The target was a TlpA family protein disulfide reductase from Leifsonia, possibly a single domain of it: MPNNKPALFYFFTASCSSCVTGAKSVGAGVAKAGSGVQAVAVDLDPGEPVNIINGFMQDVGNPPLSVVRDDGTLLKRFNVDALGLTMVLDRAGRVVYRGVDPSAAQTAQAIAAAGS

The starting binder was a 126-residue nanobody: QVQLVESGGGLVQAGGSLRLSCAVSGRVSSLGDMGWFRQAPGKEREFVATISGITNKTLYADSVKGRFTISRDTAKNMVFLQMNSLKIEDTALYYCAVDNDGKILSPSRLDVINYWGQGTQVTVSS

Folding the sequences together gives this model.
Amino acid sequence: MPNNKPALFYFFTASCSSCVTGAKSVGAGVAKAGSGVQAVAVDLDPGEPVNIINGFMQDVGNPPLSVVRDDGTLLKRFNVDALGLTMVLDRAGRVVYRGVDPSAAQTAQAIAAAGS
Amino acid sequence: QVQLVESGGGLVQAGGSLRLSCAVSGRVSSLGDMGWFRQAPGKEREFVATISGITNKTLYADSVKGRFTISRDTAKNMVFLQMNSLKIEDTALYYCAVDNDGKILSPSRLDVINYWGQGTQVTVSS
């Protein structure tokens, strides 16, 4: 339950080739933050079955992000306009980082800023 | 394996219209960007139009704005280019392209395109 720490959202599809590298980088940044962030990987393609999504997550090393399938709600709510989009929210729900394909360092820095 | 097959090219008189189609086979994300490029003899391949798989926003080269319309049928995995008011300068080999990474295509980002078709010839005569 992400009620008292920063939240991170990573938006992808399993067919997005640059999302492989992006998920590894974001995952490394999340790993550095440990329990200081609630991190979610959001699959935006309603046509991707669970086994395909699971295969993608295995290919990127099962990073410490919970996986959800979006039914279009998160895409609209967060105005997602690119795959690899990464958003970090502080405890008040304010967006403190929004960027495409951040490095592990950029990801960790965004999480730290969101928690200070 | 992803394949792109263009059709609908041909010979047309200036002022005429053509509709190009691109059928996509294989696994491509419904959120992938699709677009059209063209190459005239002796020229570099140039951007024509793109449609975002995520936002459905379209972008056109200045030379075709108001004359060309890109659209897609996601259920059929097809993208189309309606070309009206054709000019002799539109003569070129037209390529369909897919960027499966959902990054916005631009004239300078040919290196991000995952898949290209083999092209369909459009020839505009006076």

The target site comprised loop residues Thr13, Ser15, Cys16, Leu44 to Pro49, Gly72, Val80 to Leu83 and Asp101, together with helical Ser17, Ser18 and Leu75. Both chains are numbered sequentially, without an antibody scheme. All structures were modelled, so every effect on binding is a prediction rather than a measurement. Mutations were made in the nanobody, each time in the working design, the best sequence so far. The starting sequence could not be placed reliably on the target.

## Mutant 1

R27K+L31I+D101S changed CDR1 and CDR3 at residues with no established contacts. Predicted binding was weaker, and the starting sequence was kept. The mutant also lacked a dependable pose, so no contacts explained the difference.

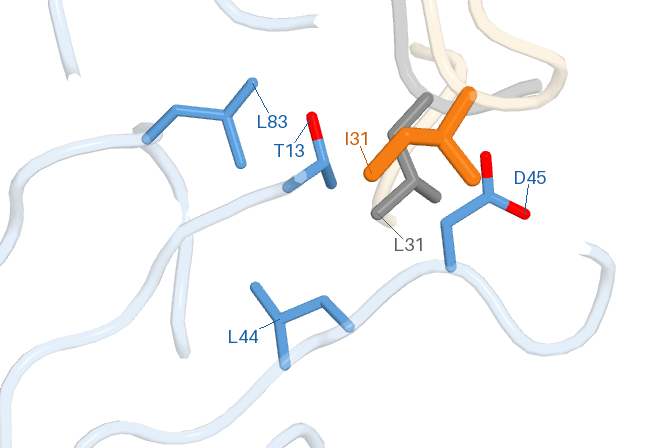
L31I near target Thr13, Leu44, Asp45 and Leu83, with the old side chain gray, the new one orange and target residues blue. Throughout, dashed lines are the polar contacts of just the one model drawn; a bond that most other predictions lack is treated as absent in the text.

## Mutant 2

L31R alone replaced the CDR1 leucine, which had no defined partner. It was predicted to strengthen binding greatly and was carried forward. Arg31 lay against target Thr13, Leu44, Asp45 and Leu75 and hydrogen-bonded to the Leu44 backbone. Its long chain and polar tip probably suited a patch offering both nonpolar surface and exposed backbone.

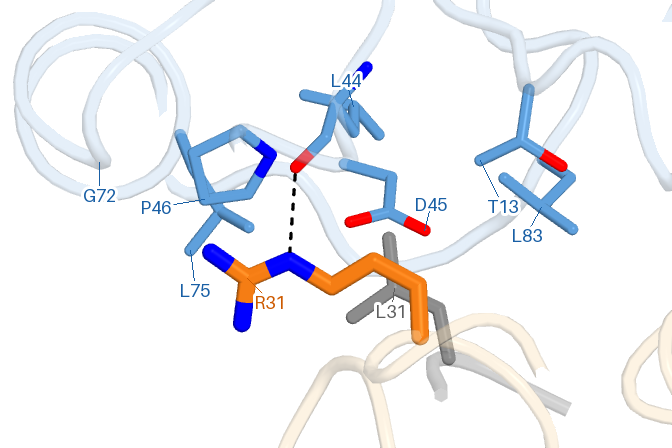
L31R among target Thr13, Leu44, Asp45 and Leu75.

## Mutant 3

N100L replaced a CDR3 asparagine resting on target Ser15. The mutant came out ahead in the prediction and became the working design. Leu100 kept that contact, although binder Ser30 lost a hydrogen bond to target Asp45. Leucine may have covered the surface without the cost of burying a polar amide.

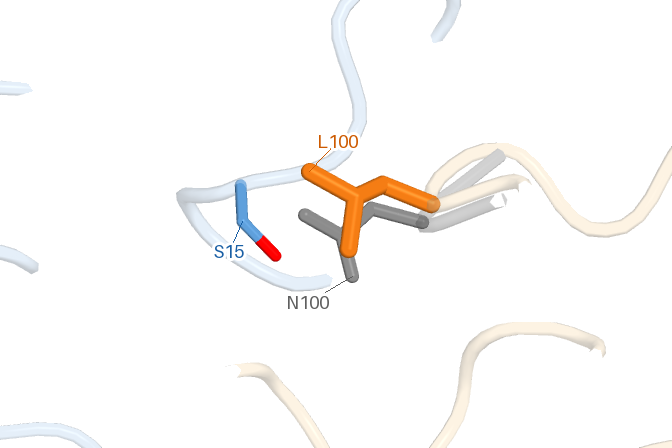
N100L beside target Ser15.

## Mutant 4

R27H+R31V+D101F removed the Arg31 contacts and changed two other binder residues. Arg27 had formed a salt bridge with target Asp45 and touched Pro49, while Asp101 had contacted target Cys16 and hydrogen-bonded to the backbone and side chains of Ser17 and Ser18. Predicted affinity was far lower, and the mutant was discarded. No reliable pose remained, plausibly because several polar anchors went at once.

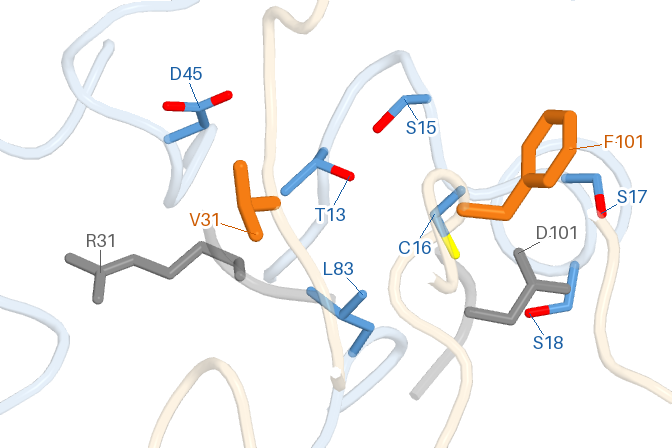
D101F and R31V laid onto the earlier design's pose, with target Thr13, Ser15 to Ser18, Asp45 and Leu83.

## Mutant 5

S30Y enlarged a CDR1 serine that only grazed target Asp45. It was predicted to weaken binding and was not kept. Tyr30 made the same marginal contact, so the ring apparently added bulk without finding a partner.

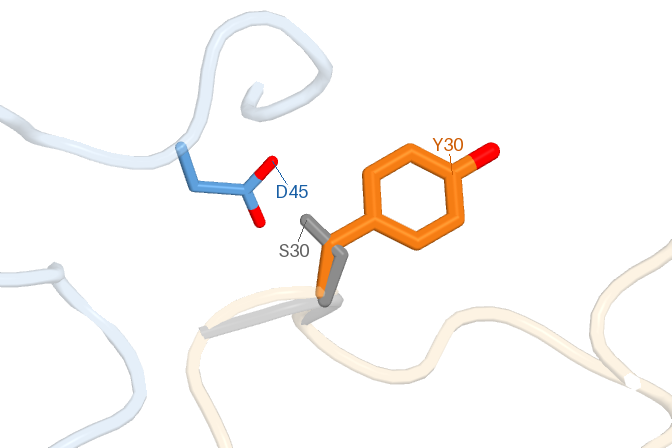
S30Y beside target Asp45.

## Mutant 6

R27K+S30R+D101W altered the binder's salt bridge to target Asp45, the serine skimming that residue, and the aspartate bonded to target Ser17 and Ser18. The combination fell far behind in the prediction and was dropped. No dependable pose was found. Tryptophan cannot reproduce a carboxylate's hydrogen bonds, but its effect could not be separated from the others.

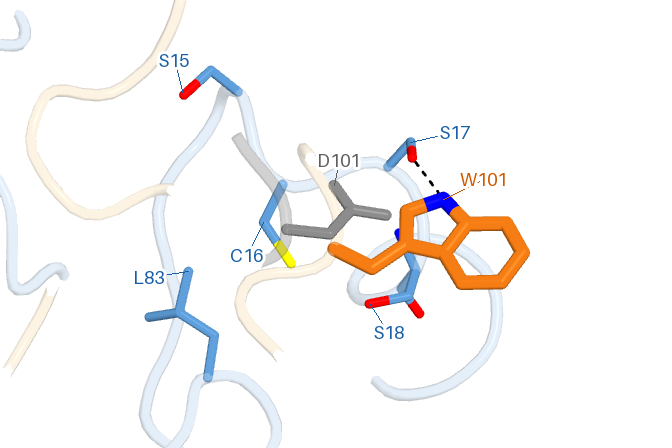
D101W near target Ser15 to Ser18 and Leu83.

## Mutant 7

G102A+I104L+P107S changed three CDR3 residues without steady target contacts. Together they were predicted to be advantageous, and all were retained. Ala102 now touched target Leu83, and binder Ile54 gained contact with target Ala82, while Leu104 and Ser107 still had no steady partner. The added nonpolar contact may have helped, although no mutation was tested alone.

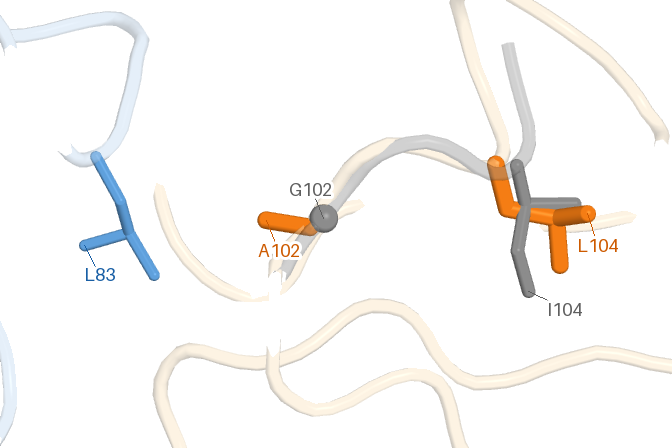
G102A and I104L with target Leu83.

## Mutant 8

S29N+I54L+D101Y affected all three CDRs. Binder Ser29 had hydrogen-bonded to target Asp45, Ile54 had lain along target Val80 to Leu83, and Asp101 had engaged target Cys16 to Ser18. Predicted binding was much weaker, so the working design stood. The mutant could not be positioned reliably. As in mutants 4 and 6, an aromatic had replaced Asp101, which suggested a shared cause without isolating it.

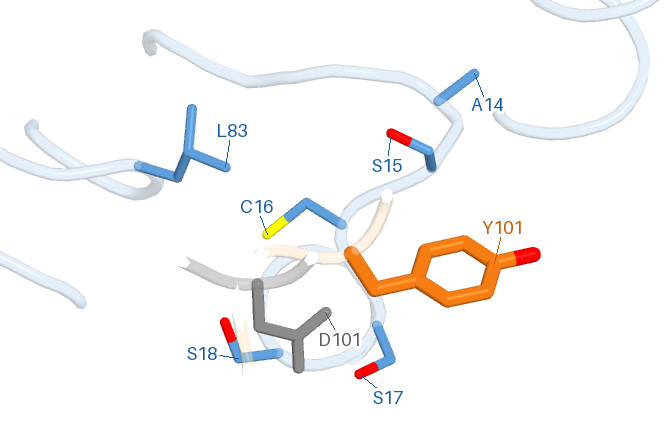
D101Y near target Ala14 to Ser18 and Leu83.

## Mutant 9

R31F replaced the arginine that contacted target Thr13, Leu44, Asp45 and Leu75. The mutation was predicted to be highly damaging and was rejected. Phe31 reached target Pro46 and kept most neighbours, but lost Thr13 and the hydrogen bond to the Leu44 backbone. Nonpolar contact alone seemed insufficient here.

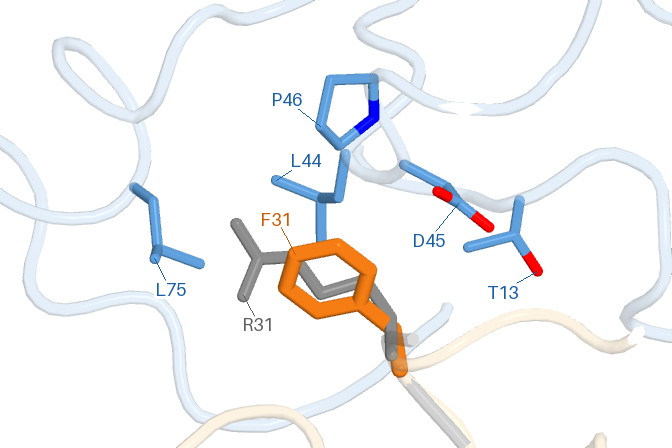
R31F among target Thr13, Leu44, Asp45, Pro46 and Leu75.

## Mutant 10

R31E reversed the charge of the same arginine, which lay beside target Asp45 and bonded to the Leu44 backbone. Predicted affinity dropped sharply, and Arg31 stayed. Glu31 still touched target Thr13, Leu44 and Asp45, but lost Leu75 and the hydrogen bond. Its negative charge close to Asp45 probably added repulsion.

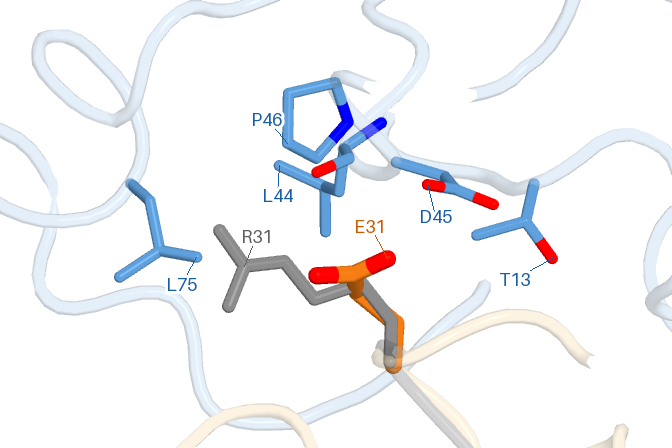
R31E among target Thr13, Leu44, Asp45, Pro46 and Leu75.

## Mutant 11

R27L replaced the CDR1 arginine that formed a salt bridge with target Asp45. This mutant came out behind in the prediction and was set aside. Leu27 had no steady target contact. A new hydrogen bond from the binder's Ser30 backbone to Asp45 apparently did not compensate for the lost charge pair.

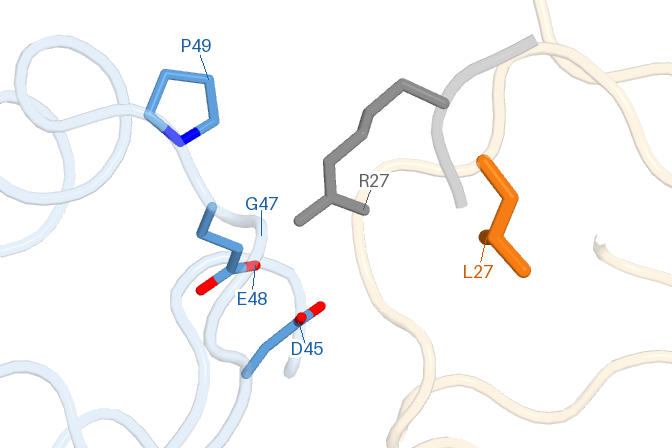
R27L near target Asp45, Gly47, Glu48 and Pro49.

## Mutant 12

G32A added a methyl group to a CDR1 residue with no steady target contact. Predicted binding was stronger, and this became the working design. Ala32 made no steady contact either, but binder Ser30 regained its hydrogen bond to target Asp45, and binder Asp101 regained one to the target Ser18 side chain. Alanine is less flexible than glycine and may have steadied the loop.

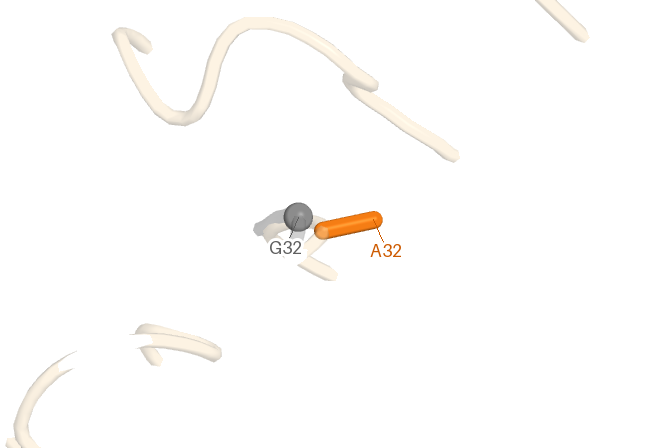
G32A, with no target residue close enough to be drawn.

## Mutant 13

L100G removed the binder side chain resting on target Ser15. It was predicted to weaken binding severely, and Leu100 was retained. Gly100 only brushed target Thr13, Ser15, Cys16 and Leu83, although binder Lys103 gained a hydrogen bond to the Leu83 backbone. Lost packing and a looser CDR3 were likely causes.

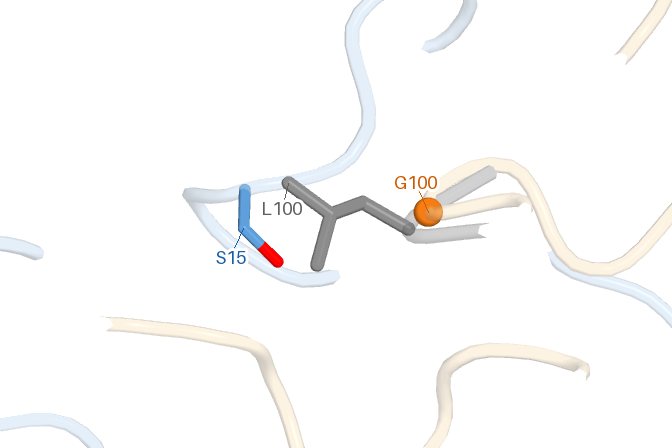
L100G beside target Ser15.

## Mutant 14

D101G removed the binder carboxylate that hydrogen-bonded to target Ser17 and Ser18. Predicted affinity was much lower, and the mutation was discarded. Gly101 merely grazed target Cys16 and Leu83, while binder Arg27 lost target Pro49 and binder Ser30 lost its bond to Asp45. This single change supported an anchoring role for aspartate, which is well suited to accepting hydrogen bonds from backbone amides and serine hydroxyls.

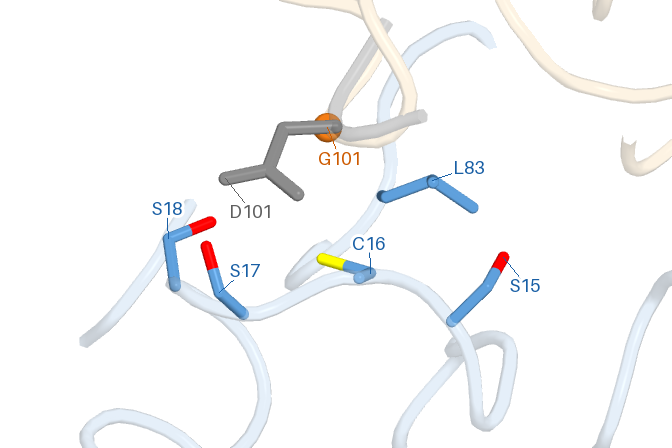
D101G near target Ser15 to Ser18 and Leu83.

## Mutant 15

R31L restored the original leucine in place of the arginine spanning target Thr13, Leu44, Asp45 and Leu75. Predicted binding was weaker, so the reversion was not adopted. Leu31 touched only Thr13 and Leu44, without the backbone hydrogen bond. Binder Arg27, Ser30 and Ile54 also lost their links to target Pro49, Asp45 and Val80, respectively, suggesting that arginine helped seat the wider interface.

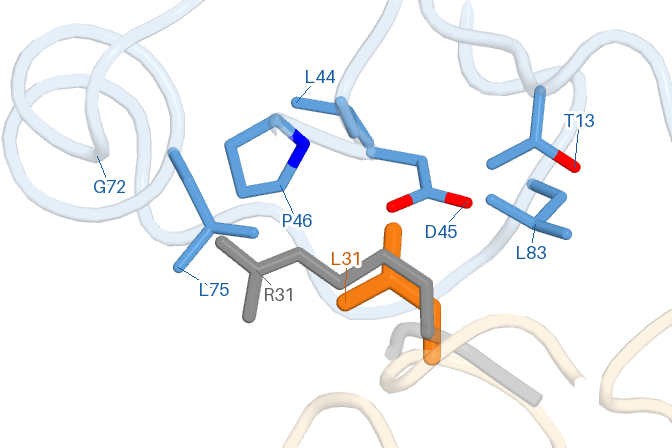
R31L among target Thr13, Leu44, Asp45 and Leu75.

## Mutant 16

I54W enlarged the CDR2 residue lying against target Val80, Asp81 and Leu83. The change was predicted to be very damaging and was rejected. No reliable pose remained, perhaps because the indole did not fit where isoleucine had.

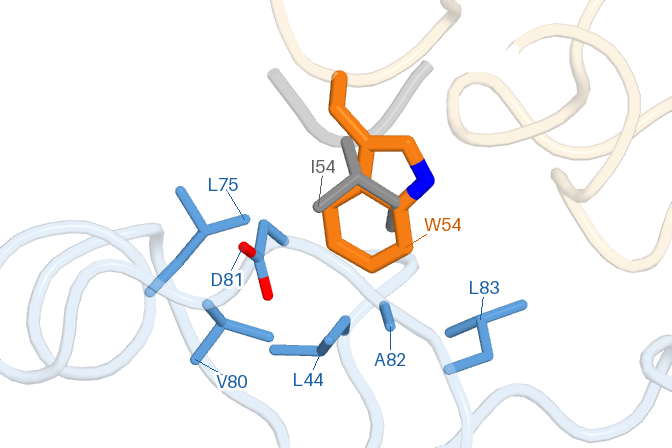
I54W near target Val80 to Leu83, Leu44 and Leu75.

## The final design and the target's preferences

Mutant 12, carrying L31R+G32A+N100L+G102A+I104L+P107S, was the best overall. It had a confidently modelled interface and far stronger predicted binding than the start.

Its sequence was: QVQLVESGGGLVQAGGSLRLSCAVSGRVSSRADMGWFRQAPGKEREFVATISGITNKTLYADSVKGRFTISRDTAKNMVFLQMNSLKIEDTALYYCAVDLDAKLLSSSRLDVINYWGQGTQVTVSS

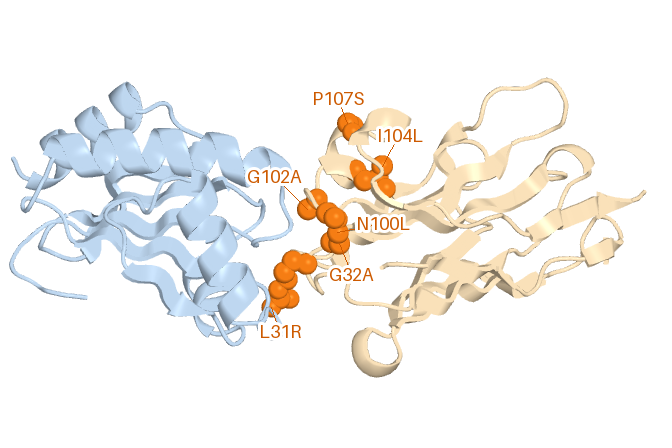
The final complex, with the target pale blue, the binder pale orange and side chains that differ from the start as orange spheres.

Around target Leu44 and Asp45, the predictions favored a positive, hydrogen-bonding CDR1: Arg31 to combine packing with a backbone hydrogen bond, Arg27 for the salt bridge, and small polar residues at 29 and 30. At target Ser17 and Ser18, they favored the carboxylate of binder Asp101.

Elsewhere, they preferred modest nonpolar side chains: binder Leu100 on target Ser15, Ile54 on Val80, Asp81 and Leu83 (with binder Thr55 also on Asp81), and possibly Ala102 on Leu83. Alanine was preferred to glycine at binder position 32, probably for loop shape. They disfavored a negative or purely nonpolar residue at binder position 31, leucine at 27, glycine at 100 or 101, and aromatics at 30, 54 and probably 101.